# An antibody against a DUF3601 protein, change by change

A tyrosine on a loop of the target, a DUF3601 domain-containing protein from Bacteroidota, lies between the heavy chain (HC) and light chain (LC) of a designed antibody Fv. All structures and binding effects described here are computed estimates that no experiment has checked.

Target sequence: MVSVETCNGHLSDLRQGDRIKVIRGFKDFDGDEIKPDTVWTFVSYNYFPYDDGYTFTFDEGVIRLAGIDERNVLVLENAPQYFDLLT

Starting design: VH: EVQLQQSGAELVRAGSSVKMSCKASGYTFKNHDINWVKQRPGQGLEWIGYIKPNRGFTKYNEKFKGKTTLTVDKSSSTAYMQLRSLTSEDSAVYFCARLQRKGNALFFDYWGQGTTLTVSS VL: DISMTQGTSSLSARLGDRVTISCRASQDINGWLNWYQQKPDGTVSLLIYYASNLHSGVPSRFSGSGSGTDYSLTISTLEQEDIATYFCQQMGSTTITFGGGTKLEIK

Predicted complex (target, then binder):
Amino acid sequence: MVSVETCNGHLSDLRQGDRIKVIRGFKDFDGDEIKPDTVWTFVSYNYFPYDDGYTFTFDEGVIRLAGIDERNVLVLENAPQYFDLLT
Amino acid sequence: EVQLQQSGAELVRAGSSVKMSCKASGYTFKNHDINWVKQRPGQGLEWIGYIKPNRGFTKYNEKFKGKTTLTVDKSSSTAYMQLRSLTSEDSAVYFCARLQRKGNALFFDYWGQGTTLTVSS
Amino acid sequence: DISMTQGTSSLSARLGDRVTISCRASQDINGWLNWYQQKPDGTVSLLIYYASNLHSGVPSRFSGSGSGTDYSLTISTLEQEDIATYFCQQMGSTTITFGGGTKLEIK
């Protein structure tokens, strides 16, 4: 998760208005490139059993990460390696 | 104006393979999963699986693994389903359907007209 | 897999009747339940999504309700064009399943 320790180190722990910085790039479940140095403002998330997946909504866009996709699981379970929480 | 136009009826011999198509129009093809559904005569609906067009990622109902291959051609906005080693059990109408997300909801908002497959011995 | 059971496979009613079609899931699906209509010509269309939301263009005589494992589709005043088979669908797991269908006929 973010550089600030949270209970689970997971993006679902973010609160509306939290700002994150992407520190390691990846492709999300829909194939969209999430580039390093991207700074986005968190709005909300939705969970979908269909793909065991999350839609993380930011003011700037969305990131889809699904539990049925091994590469997305790496991001979800290792969020501090991909994101910093900015204060 | 969203449309899913499926290929025409097929009559094929047992043991062969068939590939049917689902051409999408009226929306950005890569943004929506295409799900496939089987309906045997007088029977209910059975989910086969889906493909995410942008990635080619597939998810199959376990019952259809080994029987079915889902592919897409993004340049023509067309999804394909191939069925192999056909038997009479495969005789059915096959639908494609577009997945839509709205808030917390997921649903199939547009369906193709169906492709009838008849497998003869 | 989550199995979906519709209370009856066929139902006869008169024009103008209030009709209710039931659907039960083998486990809690948290409202991830949709209803589809299949006309006699085979055409399938969405009626209700996420248990109770009316899809655009669907007549207001259709409504959905329920939660947990028990869901219903209601037609407040049955019309001739409502002759169809109705299917519930769960989206509460990674394996999608449908109910067996309820064929609605007018007597």

Binder residues are marked HC or LC and numbered sequentially along each chain, not by an antibody scheme. The tyrosine is target Y50, neighboured by F48, P49 and D51, while target F29, D30, I68 and D69 form a patch facing CDR-H2. Each mutant is made from and compared with the working design, which is initially the starting design.

## CDR-H1 and the tyrosine pocket

HC K30, in CDR-H1, has no lasting contact with the target. What does HC K30R do?

Prediction: The effect is neutral. Arginine keeps the positive charge and likewise finds no steady partner, and the change is not kept.

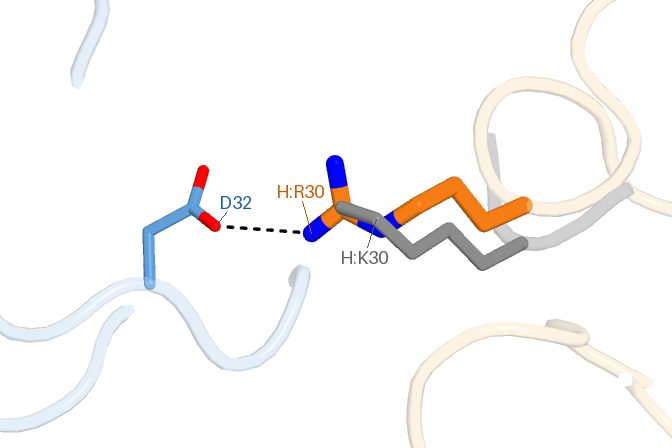
HC K30R near target D32, with the old side chain gray, the new one orange and the target blue. Each close-up shows one of several predicted models, with close polar atoms joined by dashes; some don't hold up in repeat predictions, and the text doesn't count them.

HC D33 hydrogen-bonds to target Y50 and rests against it. How does the longer acid of HC D33E fare?

Prediction: It is level with the working design, which stays. Glutamate gives up both contacts and lies near the like charge of target D51, so the contacts do not explain the tolerance.

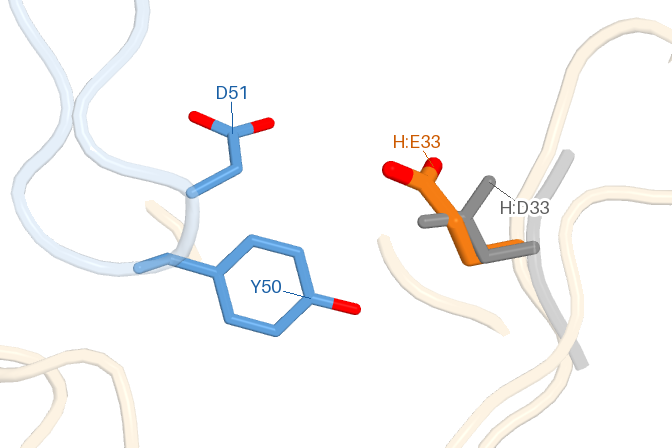
HC D33E with target Y50 and D51.

HC Y50, in CDR-H2, lies against the target's own Y50. What follows when HC Y50W enlarges the ring?

Prediction: There is neither gain nor loss, and tyrosine stays. Tryptophan touches target Y50 and D51, HC K52 switches its salt bridge from target D30 to D51, and LC W32 reaches target F48, while HC R55 lets go of target F29. These shifts may cancel out.

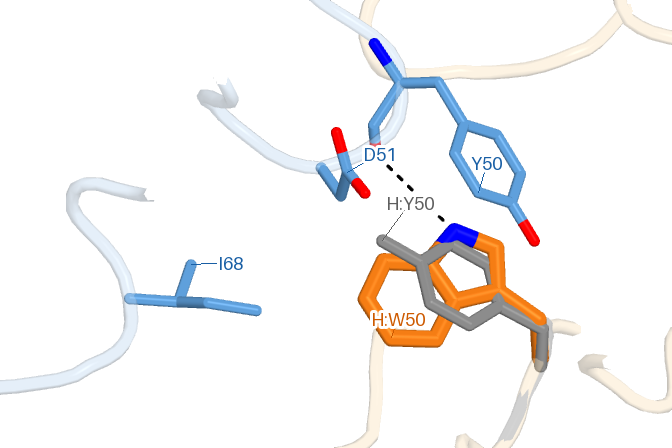
HC Y50W with target Y50, D51 and I68, the old binder laid onto the new pose.

## CDR-H3 beside the tyrosine loop

HC L99 gives target Y50 a nonpolar surface to lean on. What happens with HC L99V?

Prediction: The mutant is about as likely to bind, by the model, and is set aside. The shorter valine only grazes target Y50, suggesting that close packing here is dispensable.

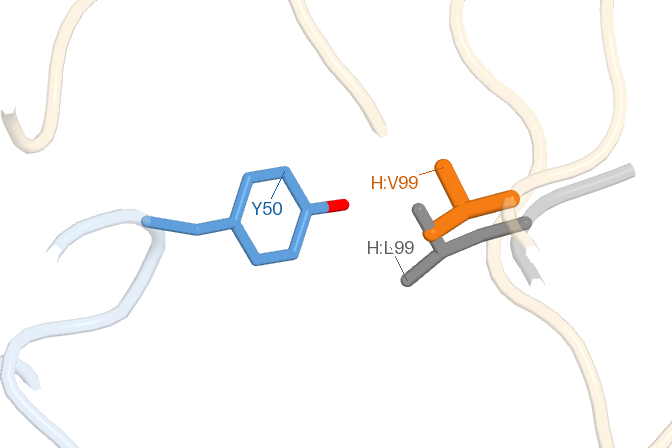
HC L99V with target Y50.

HC R101 forms a salt bridge with target D51 but sits near the positive target R64. What comes of HC R101W?

Prediction: It matches the working design in silico, so arginine remains. Tryptophan makes no lasting contact, and removing an attraction together with a repulsion may leave the balance intact.

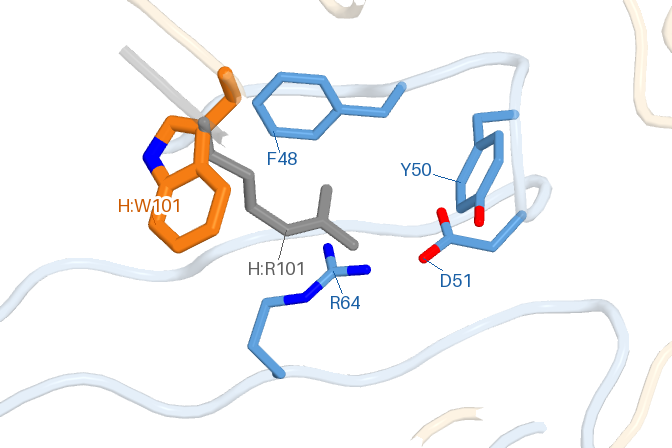
HC R101W with target F48, Y50, D51 and R64.

## CDR-H2 and the patch it faces

HC Y50 touches target Y50, and HC N54 hydrogen-bonds to the backbone of target D30. How does HC Y50F + N54I compare?

Prediction: It outperforms the working design in silico and takes its place. HC F50 contacts target I68 as well as Y50, and HC I54 lies against target D30 in place of the hydrogen bond. HC K59 now reaches target I68, and HC K52 settles against target D30, no longer close to the like charge of target R64. Broader nonpolar packing probably helps, but neither change can be credited alone.

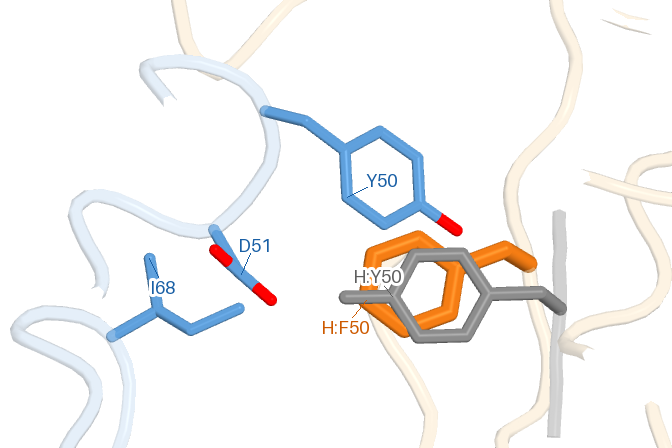
HC Y50F with target Y50, D51 and I68.

HC R55 touches target F29 and D30, hydrogen-bonds to that F29's backbone, and pairs with target D69 near the positive target R71. What does HC R55A do?

Prediction: The effect is neutral, and the change is dropped. Alanine has no steady contact, so arginine's attractions may be offset by repulsion from target R71 and the cost of ordering a flexible side chain.

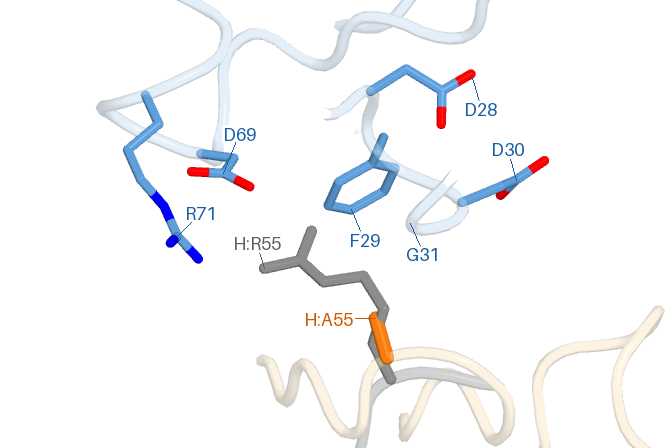
HC R55A with target residues including F29, D30, D69 and R71.

HC F50 rests against target Y50 and I68. What is the effect of HC F50K?

Prediction: The predicted loss is large, and phenylalanine stays. Lysine touches target Y50 and hydrogen-bonds to its backbone, but the binder's pose shifts. Target I68 loses contact with this position and with HC K59, and the salt bridge from HC R101 to target D51 breaks. A charge probably suits this nonpolar spot poorly.

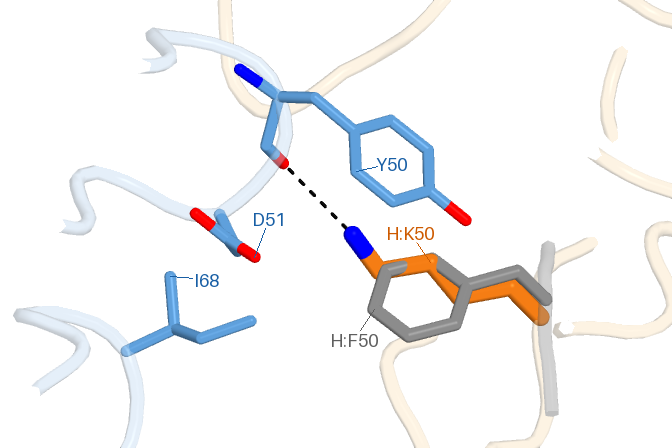
HC F50K with target Y50, D51 and I68.

HC R55 still engages target F29, D30 and D69. How does the small, polar side chain of HC R55S fare?

Prediction: The modelled interface neither improves nor deteriorates, and the working design stands. Serine merely brushes target F29, again suggesting that arginine's contacts bring little net benefit.

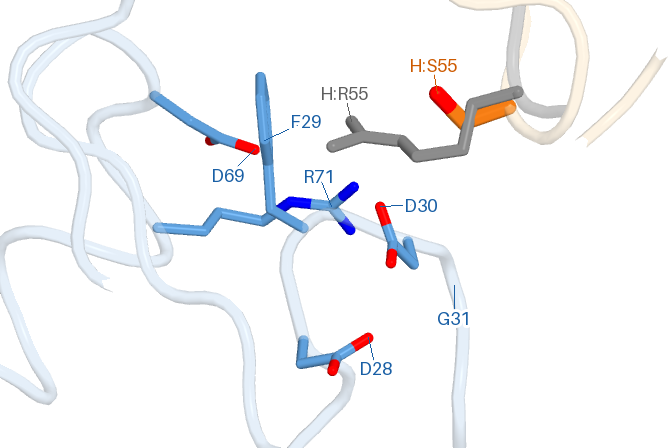
HC R55S with target residues including F29, D30, D69 and R71.

## CDR-H1 and CDR-H3 around the pocket

HC N35, in CDR-H1, hydrogen-bonds to target Y50. What happens with HC N35S?

Prediction: The mutant is less likely to bind, by the model, and is discarded. Serine scarcely reaches target Y50, and packing is lost between HC D33 and target Y50 and between HC K52 and target D30. Serine is probably too short for a hydrogen bond that helps position the tyrosine.

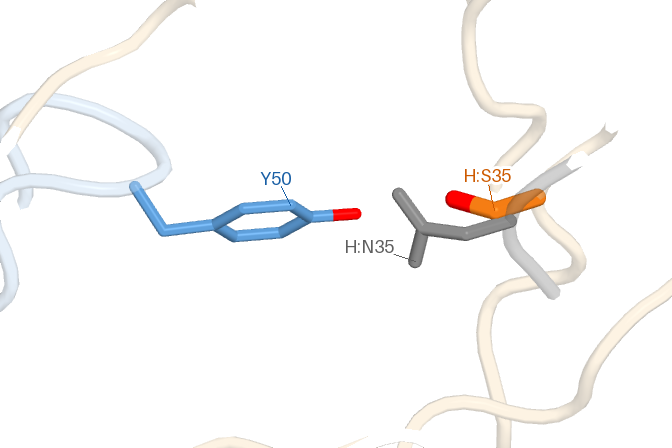
HC N35S with target Y50.

HC L106, in CDR-H3, contacts the rings of target F48 and Y50. What does HC L106V bring?

Prediction: It brings a predicted gain and joins the working design. Valine keeps the contact with target Y50 but not F48. A compact side chain may fit more easily, though the contacts alone do not explain the gain.

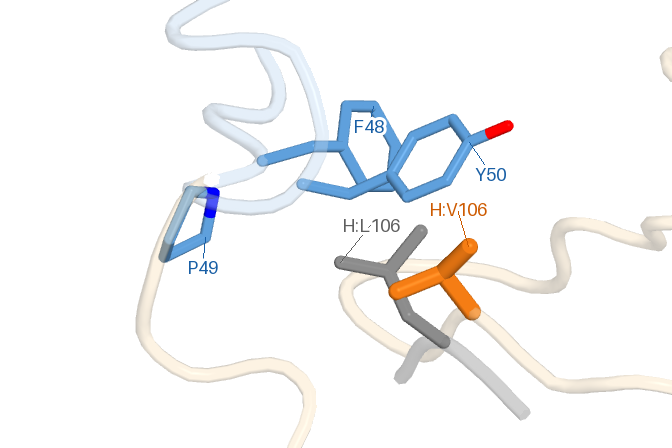
HC L106V with target F48, P49 and Y50.

Next door, HC A105 only skims target F48. What follows from HC A105V?

Prediction: The modelled interface deteriorates sharply, so alanine stays. Valine still only skims target F48. HC N104 trades its hydrogen bond to target N46 for simple packing, and HC N35 loses its bond to target Y50. The branched side chain may distort CDR-H3 and disturb the pocket indirectly.

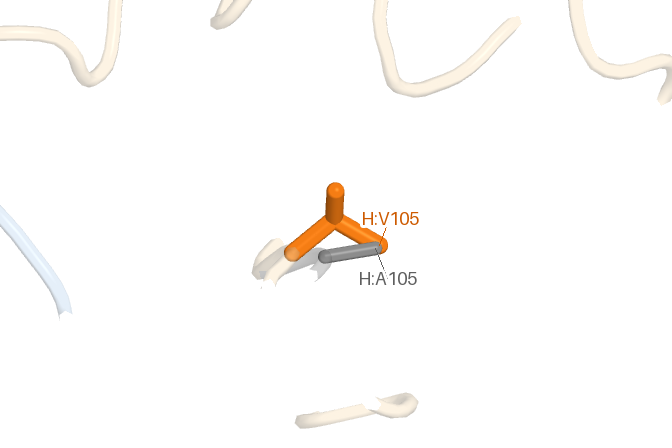
HC A105V, with no target residue close enough to be drawn.

HC K30 still lacks a steady partner on the target. What does HC K30R do in the present working design?

Prediction: It again makes no appreciable difference and is not kept. Arginine forms no lasting contact either, which suggests that this position lies outside the interface.

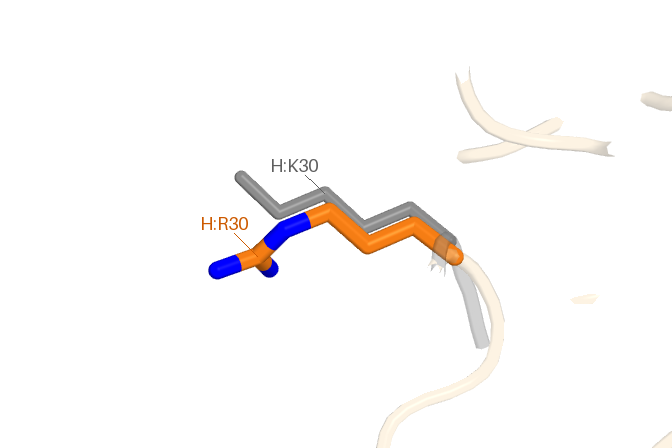
HC K30R, with no target residue near enough to show.

## The CDR-H2 surface

HC R55 lies against target F29 and D30, attracted by target D69 and repelled by target R71. How does HC R55I compare?

Prediction: The predicted effect is positive, and this mutant becomes the working design. Isoleucine retains packing against target F29 and D30 without the charge or the hydrogen bond. Elsewhere, HC V106 moves from target Y50 to F48, and LC T94 from target D51 to I68. Since alanine and serine also remove the charge but give no gain, the likely benefit is keeping the packing while shedding the repulsion.

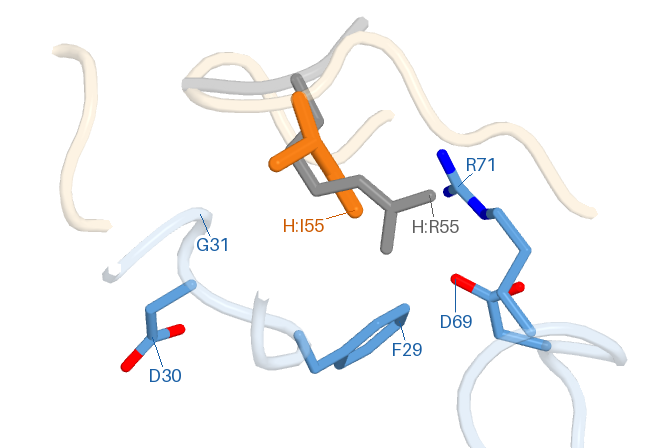
HC R55I with target F29, D30, G31, D69 and R71.

The ring of HC F57 spans target F29, I68 and D69. What comes of HC F57I?

Prediction: It underperforms in silico and is not adopted. Isoleucine reaches target F29 and D69 but misses I68, and HC K52 loses its packing against target D30. HC V106 regains target Y50 and LC T94 regains target D51, but these apparently cannot make up for the broad ring.

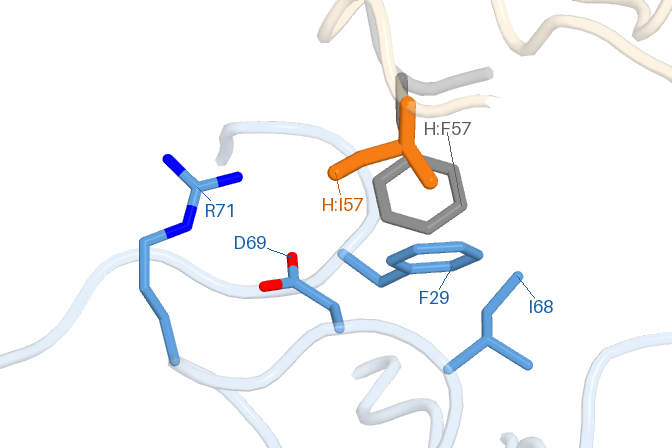
HC F57I with target F29, I68, D69 and R71.

HC F50 contacts target Y50 and I68, with the acidic target D51 nearby. What is the effect of HC F50R?

Prediction: The predicted effect is negative, and phenylalanine remains. Arginine touches target Y50, hydrogen-bonds to its side chain and backbone, and forms a salt bridge with target D51, while LC T94 reaches target D52. However, arginine misses target I68, and HC D33, K52 and R101 lose packing against target Y50, D30 and F48, respectively. As with lysine, new polar bonds seem not to repay the lost packing and the cost of taking a charge out of water.

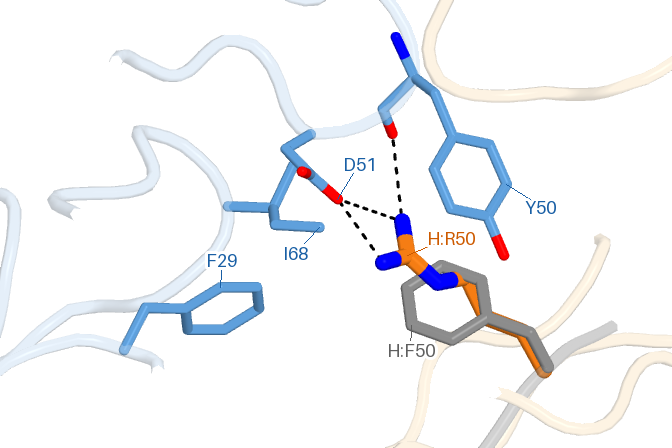
HC F50R with target F29, Y50, D51 and I68.

## The whole interface

The best design is HC Y50F + N54I + R55I + L106V, with the LC unchanged. It far outperforms the starting design in silico, and its interface is predicted with confidence.

Final design: VH: EVQLQQSGAELVRAGSSVKMSCKASGYTFKNHDINWVKQRPGQGLEWIGFIKPIIGFTKYNEKFKGKTTLTVDKSSSTAYMQLRSLTSEDSAVYFCARLQRKGNAVFFDYWGQGTTLTVSS VL: DISMTQGTSSLSARLGDRVTISCRASQDINGWLNWYQQKPDGTVSLLIYYASNLHSGVPSRFSGSGSGTDYSLTISTLEQEDIATYFCQQMGSTTITFGGGTKLEIK

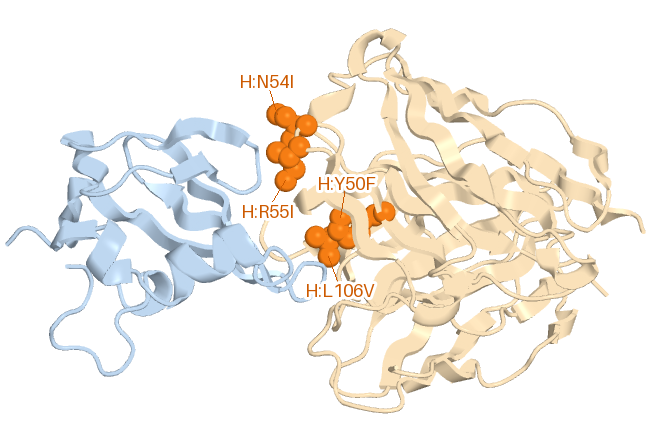
The final complex, with the target pale blue, the binder pale orange and the side chains that differ from the start as orange spheres.

The predictions favor enclosing target Y50 in a mostly nonpolar pocket, formed here by HC F50, HC L99, LC M91 and LC I96, with hydrogen bonds from HC D33 and HC N35. Asparagine at HC 35 appears to matter more than aspartate at HC 33, and HC 50 does best with an aromatic ring. The LC positions remain untested.

Against target F29, D30 and I68, they favor nonpolar cover: phenylalanine at HC 57, isoleucine at HC 55, and HC F50 with HC I54, whose benefit is known only as a pair. Beside target F48, they favor compact side chains, with alanine at HC 105 and valine at HC 106.

They argue against a positive charge at HC 50, even one that gains a salt bridge, and against shortening HC N35, enlarging HC A105 or giving up the ring of HC F57.